Tuning a nanobody against a YraN family protein

The starting design was a 123-residue nanobody modelled against a YraN family protein from Rhodanobacteraceae. All structures and binding outcomes described here were computed, not measured.

Target sequence: MRAAGALFEQRACAELQRAGLKLLDRNYTTRYGEIDLVMLDRDTVAFVEVRHRLTNSHGHAATTVTASKQRKLVQTAELWLATHPYYGNHPCRFDVVSYDGPVDRAEMAWWKQAFDAM

Starting nanobody: QVQLVESGGGLAKPGGSLRLSCVATGTIFNIFSKGWYRQAPGKDRELVAEIFVLNTTKYADSVKGRFTISRDDAKNAVYLQMSDLKSEDTAVYYCNIQTVPQVGSGLDFTDYWGQGTRVTVSS

Backbone model:
């Protein structure tokens, strides 16, 4: 059985593709951190964090990315852009896709521009 | 072929202000960051301020709240606004652009450096 995190990442990718986004990269890992999905939304590069909580304590907590995690995501995105110069002048944003509940019935939410690069 | 040209240095009194400018000639690919470093007499070169692709910034503790880094992509320029200058800010200031290889080991960051512009703060 695949790990639940990988399953939700694949599900998120499929849902975002159905919404019209194009996959640019996945599981991009650096010494600064990891980005789950890099997607293209028209001319905008979306860096996507996928989260799953088996028991939903609060909706706000499910979508909140800590300041430390935000910093790591931003640093990792900066390296991705530096190594993919075609996209260097594209607008960028950071999205969160959350899944709350059991694997077979988790509720999906997609938070566009969940936080700024600061 | 690429050149970084600094300007804006000079003499200032304590509490004064200066604005340093750096303009890059030519095209630089794979930019990770742009920044300012300084080297005071008898000391090692140190980071002053750095701005990254997504406009996050990093400052040396000694200049936080007094210096501001910014950039203007249309002019291919990076700036350092220096306020509340102190004698310990006296140094040669160098513009830096750090790039990362397209297919890199992560260890092969490449730097471009300017020639430097002198800042002197004295009463």
């Amino acid at each position: 059985m695949r790990a639940a995190g990988a399953l939700f990442e694949q599900r998120a990718c499929a849902e975002l593709q159905r919404a019209g986004l194009k996959l640019l990269d996945r599981n991009y890992t650096t010494r600064y951190g990891e980005i789950d999905l890099v997607m293209l939304d028209r001319d905008t590069v979306a860096f996507v964090e996928v989260r799953h909580r088996l028991t939903n304590s609060h909706g706000h907590a499910a979508t909140t990315v800590t300041a430390s995690k935000q910093r790591k995501l931003v640093q990792t995105a900066e390296l991705w852009l530096a190594t993919h110069p075609y996209y260097g002048n594209h607008p960028c944003r950071f999205d969160v896709v959350s899944y709350d509940g059991p694997v077979d019935r988790a509720e999906m939410a997609w938070w566009k521009q969940a936080f700024d690069a600061m | 072929q690429v050149q970084l040209v600094e300007s804006g240095g000079g003499l200032a009194k304590p509490g004064g202000s200066l604005r340093l400018s750096c303009v890059a000639t030519g095209t630089i690919f794979n930019i990770f960051s742009k920044g300012w470093y300084r080297q005071a007499p008898g000391k090692d070169r140190e980071l002053v301020a750095e701005i990254f692709v997504l406009n996050t910034t990093k400052y040396a503790d000694s200049v936080k709240g007094r210096f501001t880094i910014s950039r203007d992509d249309a002019k291919n320029a990076v700036y350092l606004q220096m306020s509340d200058l102190k004698s310990e800010d006296t140094a040669v200031y160098y513009c830096n652009i750090q790039t990362v290889p397209q297919v890199g080991s992560g260890l092969d960051f490449t730097d471009y450096w300017g020639q430097g512009t002198r800042v002197t703060v004295s009463s």

Residues are numbered sequentially along each chain, without an antibody scheme. All three of the nanobody's binding loops met the target, mainly along the helix carrying Glu78, Leu79, Leu81, Ala82 and Thr83. CDR1 contributed Asn30 and Phe32, CDR2 supplied Phe52, Val53, Leu54 and Thr56, and CDR3 added Val100 and Phe109. Each variant was built from the running best, and its mutations were carried forward only if predicted binding improved.

1. F32I/V100I put isoleucine in place of Phe32, which lay against target Tyr32, Glu78, Leu79 and Ala82, and Val100, which met target Leu79, Ala82 and Thr83. Predicted affinity was far lower than for the starting design. The variant could not be placed reliably on the target, leaving no contacts to explain the loss.

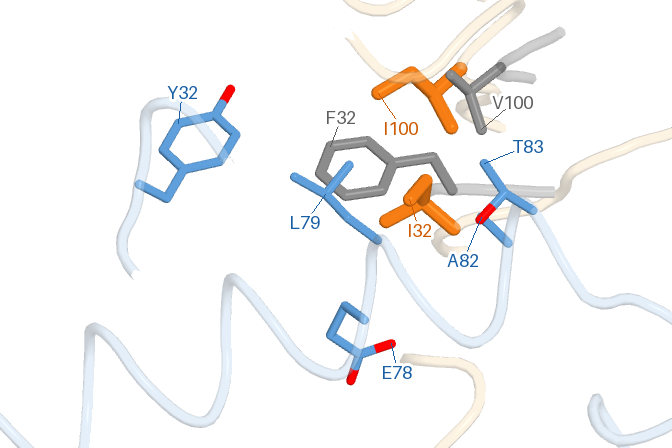
F32I/V100I near target Tyr32, Glu78, Leu79, Ala82 and Thr83, with old side chains gray, new ones orange and target residues blue. Each close-up shows one of several predicted models, with close polar atoms joined by dashes; the text counts only contacts that most of the models share.

2. P101T replaced a CDR3 proline that had no consistent target contact. With it introduced, predicted binding improved greatly, and the mutation was kept. Thr101 only grazed target Thr83. Binder Val53 gained contact with target Glu78, while Phe32 and Phe109 left target Tyr32 and Arg31, respectively. Removing proline's backbone constraint may have let the loop settle more favorably.

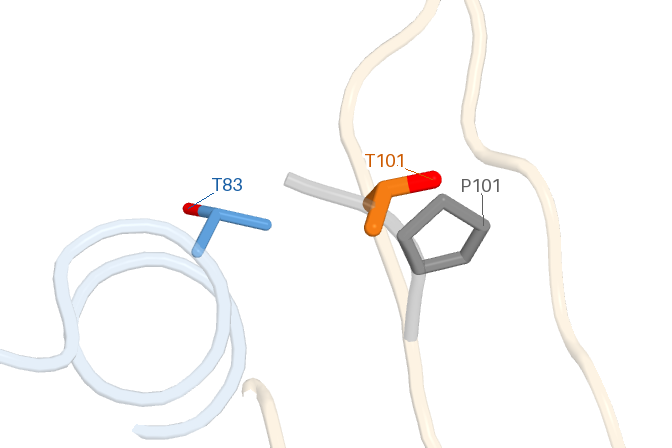
P101T beside target Thr83.

3. F109T put a small polar residue in place of a CDR3 ring that now rested on target Leu79. Modelled binding was weaker than that of the running best. Thr109 made no lasting contact, and binder Val100 came off target Thr83, suggesting that the phenylalanine helped seat CDR3 on the helix.

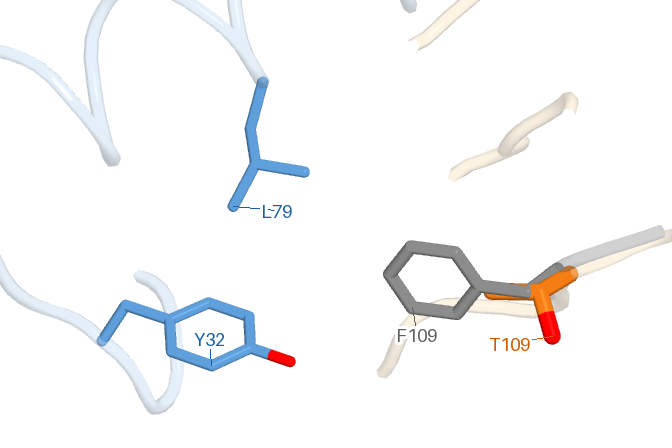
F109T with target Tyr32 and Leu79.

4. L54D/F109Y added a hydroxyl to that same ring and a charge to CDR2. There, Leu54 had nestled among target Glu78, Leu81, Cys92, Phe94 and Ala117, its backbone hydrogen-bonded to Glu78. Binding-wise, the variant was predicted to be severely impaired, and no trustworthy pose emerged. Aspartate would plausibly be costly in a greasy pocket beside a glutamate, though its effect was not isolated.

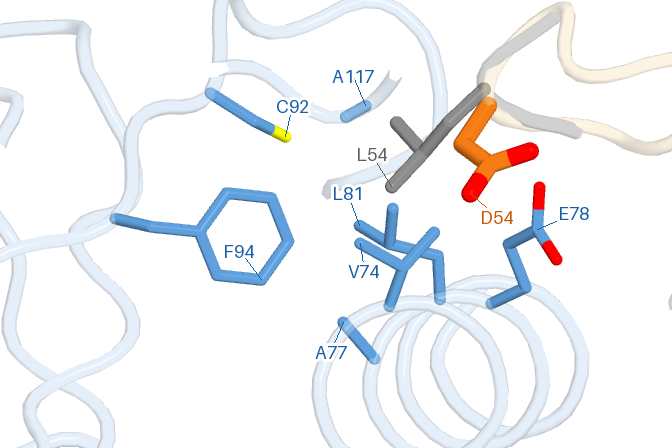
L54D laid onto the earlier design's pose, among target Glu78, Leu81, Cys92, Phe94 and Ala117.

5. T56D/L107T changed Thr56, which hydrogen-bonded to target Glu78 and touched Ala117, and CDR3's Leu107, which leaned on target Thr30 and Leu79. Computed affinity fell far below the running best. Asp56 sat near Glu78, probably repelling it, and Thr107 only brushed Leu79. Binder Asn30 also lost its hydrogen bond to target Ala82, and Val53 its contact with target Leu81.

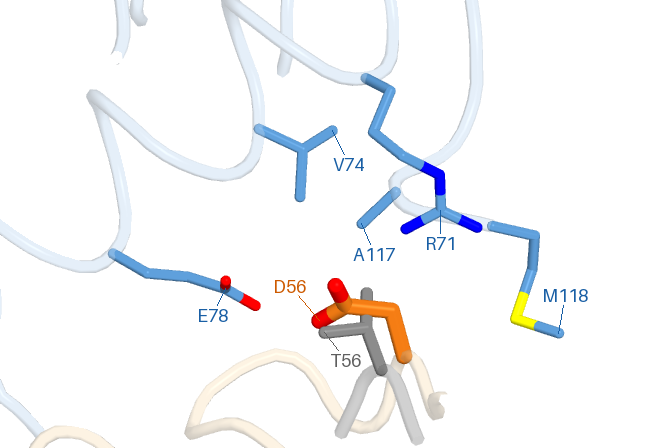
T56D with target Arg71, Val74, Glu78, Ala117 and Met118.

6. F32L/S105P altered Phe32, then against target Glu78, Leu79 and Ala82, and Ser105, a CDR3 residue without a stable contact. With the pair in place, predicted binding improved, and both were carried forward. Leu32 kept the same partners, while Pro105 stayed off the target. Leucine may have fitted the helix better, or proline may have steadied the loop.

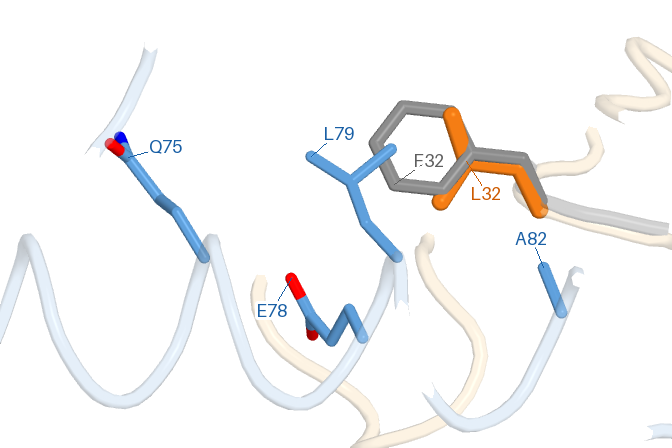
F32L with target Gln75, Glu78, Leu79 and Ala82.

7. F29T/Q98R changed Phe29 in CDR1 and Gln98 in CDR3, neither of which consistently touched the target. Modelled binding was stronger, making this the running best. The new residues made no regular target contact either, so the contacts did not explain the gain.

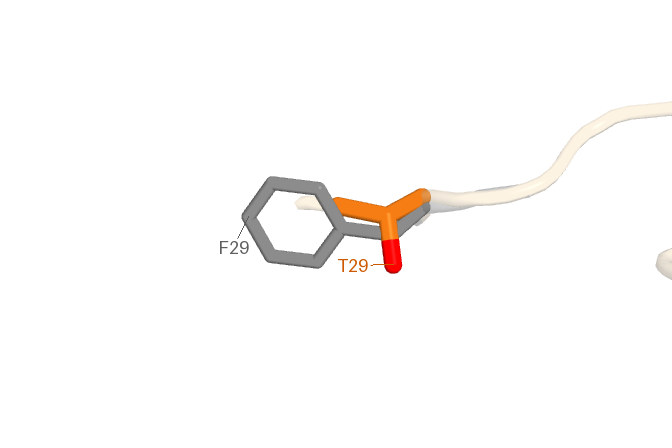
F29T, with no target residue close enough to draw.

8. L32F/T101P restored two starting residues, replacing Leu32 on target Glu78, Leu79 and Ala82, and Thr101 at the edge of target Thr83. Predicted binding was badly impaired. Phe32 met the same partners and Pro101 had no steady one. Binder Leu107 picked up target Arg31, while Asn30 lost a contact with target Pro85. The result fitted the earlier preference for threonine over proline at 101, although Phe32 may have contributed.

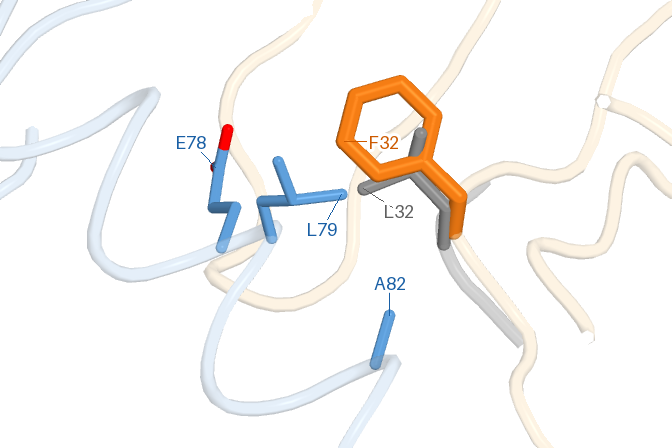
L32F against target Glu78, Leu79 and Ala82.

9. L32R/N55F placed arginine at that same helix-facing position 32, and phenylalanine at CDR2's Asn55, which had skimmed target Glu78 and Met118. Expected affinity was much lower than for the running best. Arg32 formed a salt bridge with Glu78 and kept Leu79 but lost Ala82, while Phe55 touched as lightly as asparagine had. The charge pair perhaps failed to repay lost nonpolar packing, or the new ring carried its own cost.

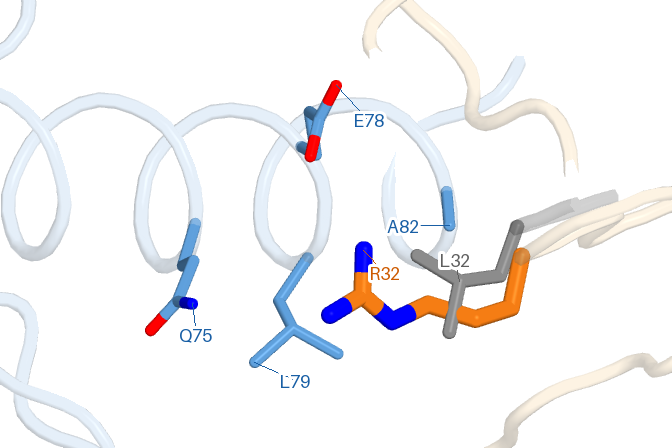
L32R with target Gln75, Glu78, Leu79 and Ala82.

10. L32H/T101K swapped the leucine on target Glu78, Leu79 and Ala82 for histidine, and the threonine near target Thr83 for lysine. Once these were introduced, computed binding weakened. His32 retained only Leu79, and Lys101 still just grazed Thr83. Poorer coverage of the helix was a plausible cause, but lysine could have shared the blame.

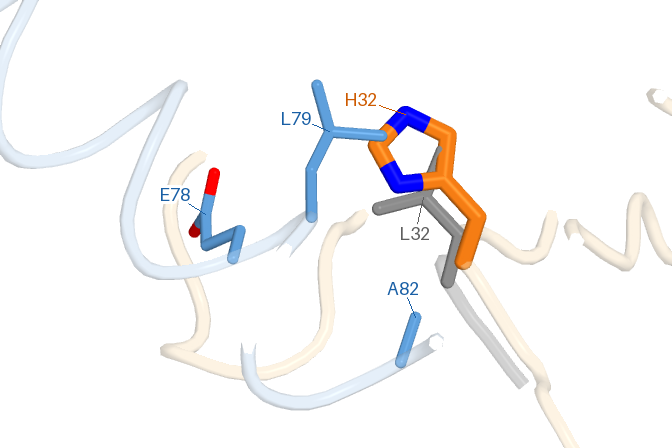
L32H beside target Glu78, Leu79 and Ala82.

11. Q102S shortened a CDR3 glutamine that lightly touched target Tyr28 and Thr83. This variant was predicted to bind more weakly than the running best. Ser102 no longer reached Tyr28, and binder Asn30 left target Pro85, although Leu107 gained a backbone hydrogen bond to target Arg31. Glutamine's reach may have been useful despite its faint contacts.

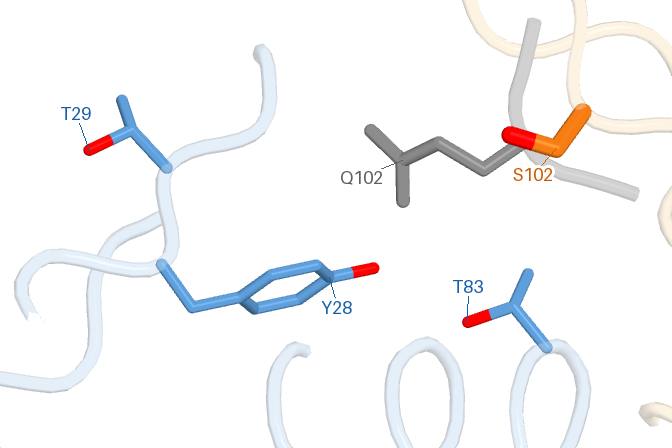
Q102S with target Tyr28, Thr29 and Thr83.

12. R98Q/T101A reverted Arg98, which had no regular target partner, and trimmed Thr101 beside target Thr83. In modelled binding, the variant was impaired. Ala101 still brushed Thr83, but binder Leu107 lost contact with target Tyr32. Either mutation might have shifted CDR3.

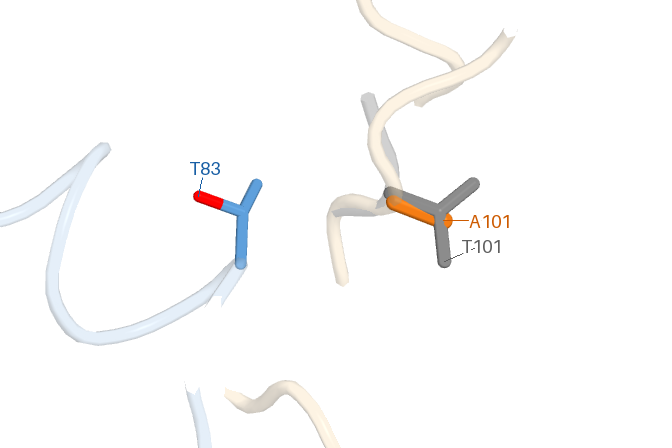
T101A next to target Thr83.

13. N55I/L107D replaced Asn55, on the fringe of target Glu78 and Met118, and Leu107, which lay across target Thr30, Tyr32 and Leu79. Predicted affinity dropped far below the running best. Neither new residue held a contact. Binder Asn30 lost target Ala82 and Pro85, though Thr56 gained target Ala117 and Val103 gained target Thr30. As in variant 5, a polar residue at 107 probably sacrificed useful packing, but it was again paired with another mutation.

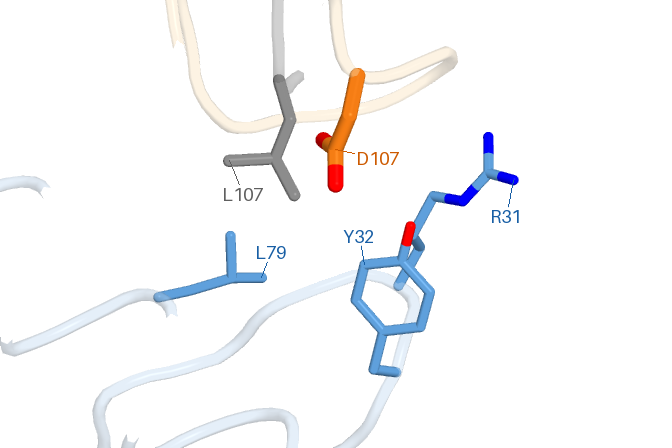
L107D with target Arg31, Tyr32 and Leu79, the old binder laid onto the new pose.

14. L54F enlarged the leucine in the pocket formed by target Glu78, Leu81, Cys92, Phe94 and Ala117. With this mutation alone, computed binding weakened sharply. Phe54 kept those neighbors and added target Ala77, but the backbone hydrogen bond to Glu78 disappeared, as did binder Val53's contact with Leu81. The bulkier ring likely displaced the CDR2 backbone.

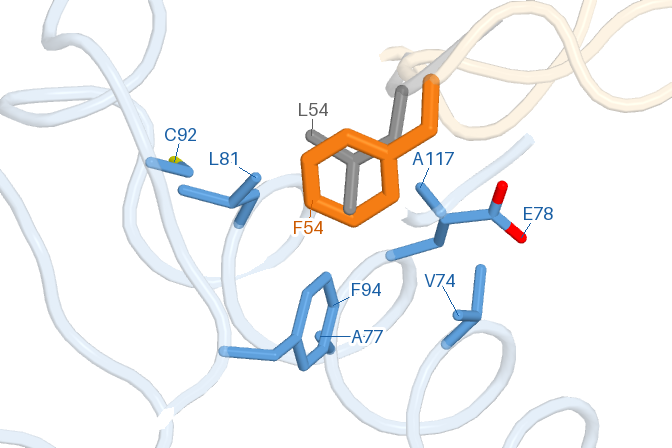
L54F among target Ala77, Glu78, Leu81, Cys92, Phe94 and Ala117.

15. L54K/Q102H exchanged the same pocket leucine for lysine, and the glutamine skimming target Tyr28 and Thr83 for histidine. Modelled binding was weaker than that of the running best. Lys54 touched target Leu81, Cys92 and Met118 and hydrogen-bonded to the backbones of Gly88 and His90, abandoning Glu78, Phe94 and Ala117. His102 hydrogen-bonded to Tyr28 and pressed against it and Thr83. Binder Asn30 and Val53 lost target Pro85 and Glu78, respectively. The new bonds apparently could not replace leucine's fit.

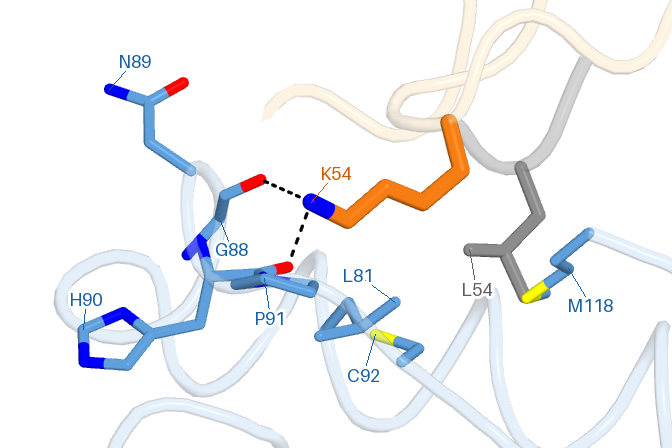
L54K with target Leu81, Gly88, His90, Cys92 and Met118.

16. N30M/F109W changed Asn30, which hydrogen-bonded to the backbone of target Ala82 and touched Pro85, and Phe109, which sat on target Leu79. Binding-wise, the prediction was a large impairment. Met30 kept Pro85 without the hydrogen bond, Trp109 met target Tyr32 instead of Leu79, and binder Val100 left target Thr83. Either mutation could have loosened the hold on the helix.

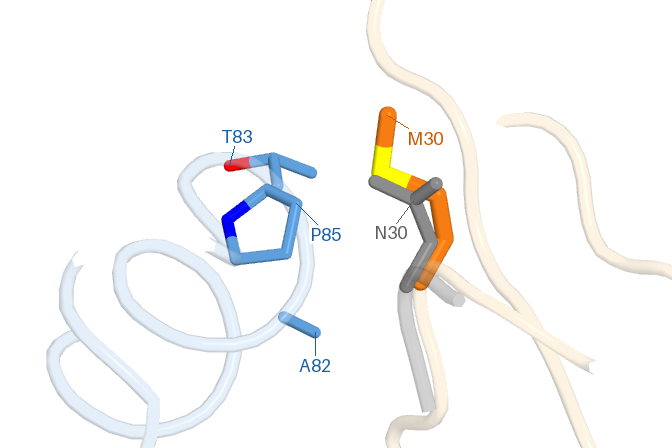
N30M with target Ala82, Thr83 and Pro85.

The best design overall was variant 7, carrying F29T/F32L/Q98R/P101T/S105P. It had a confidently modelled interface and was predicted to bind far better than the start.

Final nanobody: QVQLVESGGGLAKPGGSLRLSCVATGTITNILSKGWYRQAPGKDRELVAEIFVLNTTKYADSVKGRFTISRDDAKNAVYLQMSDLKSEDTAVYYCNIRTVTQVGPGLDFTDYWGQGTRVTVSS

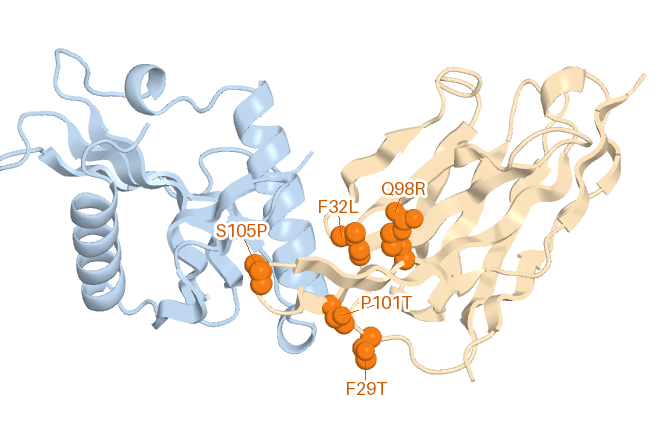
The final complex, with the target pale blue, the binder pale orange and side chains that differ from the start as orange spheres.

The predictions favored a binder that covered the target helix with well-sized nonpolar side chains while preserving its hydrogen bonds. In CDR2, that meant Leu54 in the pocket by target Leu81, Cys92 and Phe94, Phe52 and Val53 against target Glu78, and neutral Thr56 bonding to that glutamate. In CDR1, it meant Asn30 bonding to target Ala82 and Leu32 lying on the helix. In CDR3, nonpolar Val100 covered target Ala82 and Thr83, Leu107 and Phe109 covered target Leu79, and glutamine was preferred to serine at 102. Threonine in place of proline at 101 was the only gain traced to a single mutation.

The predictions disfavored an aromatic ring at binder position 54 and a small polar residue at 109. Less certainly, because the mutations came in pairs, they also argued against charge at 54, an acid at 56, polar residues at 32 or 107, and giving up Asn30. Adding a salt bridge or hydrogen bond was not enough in variants that also lost existing packing.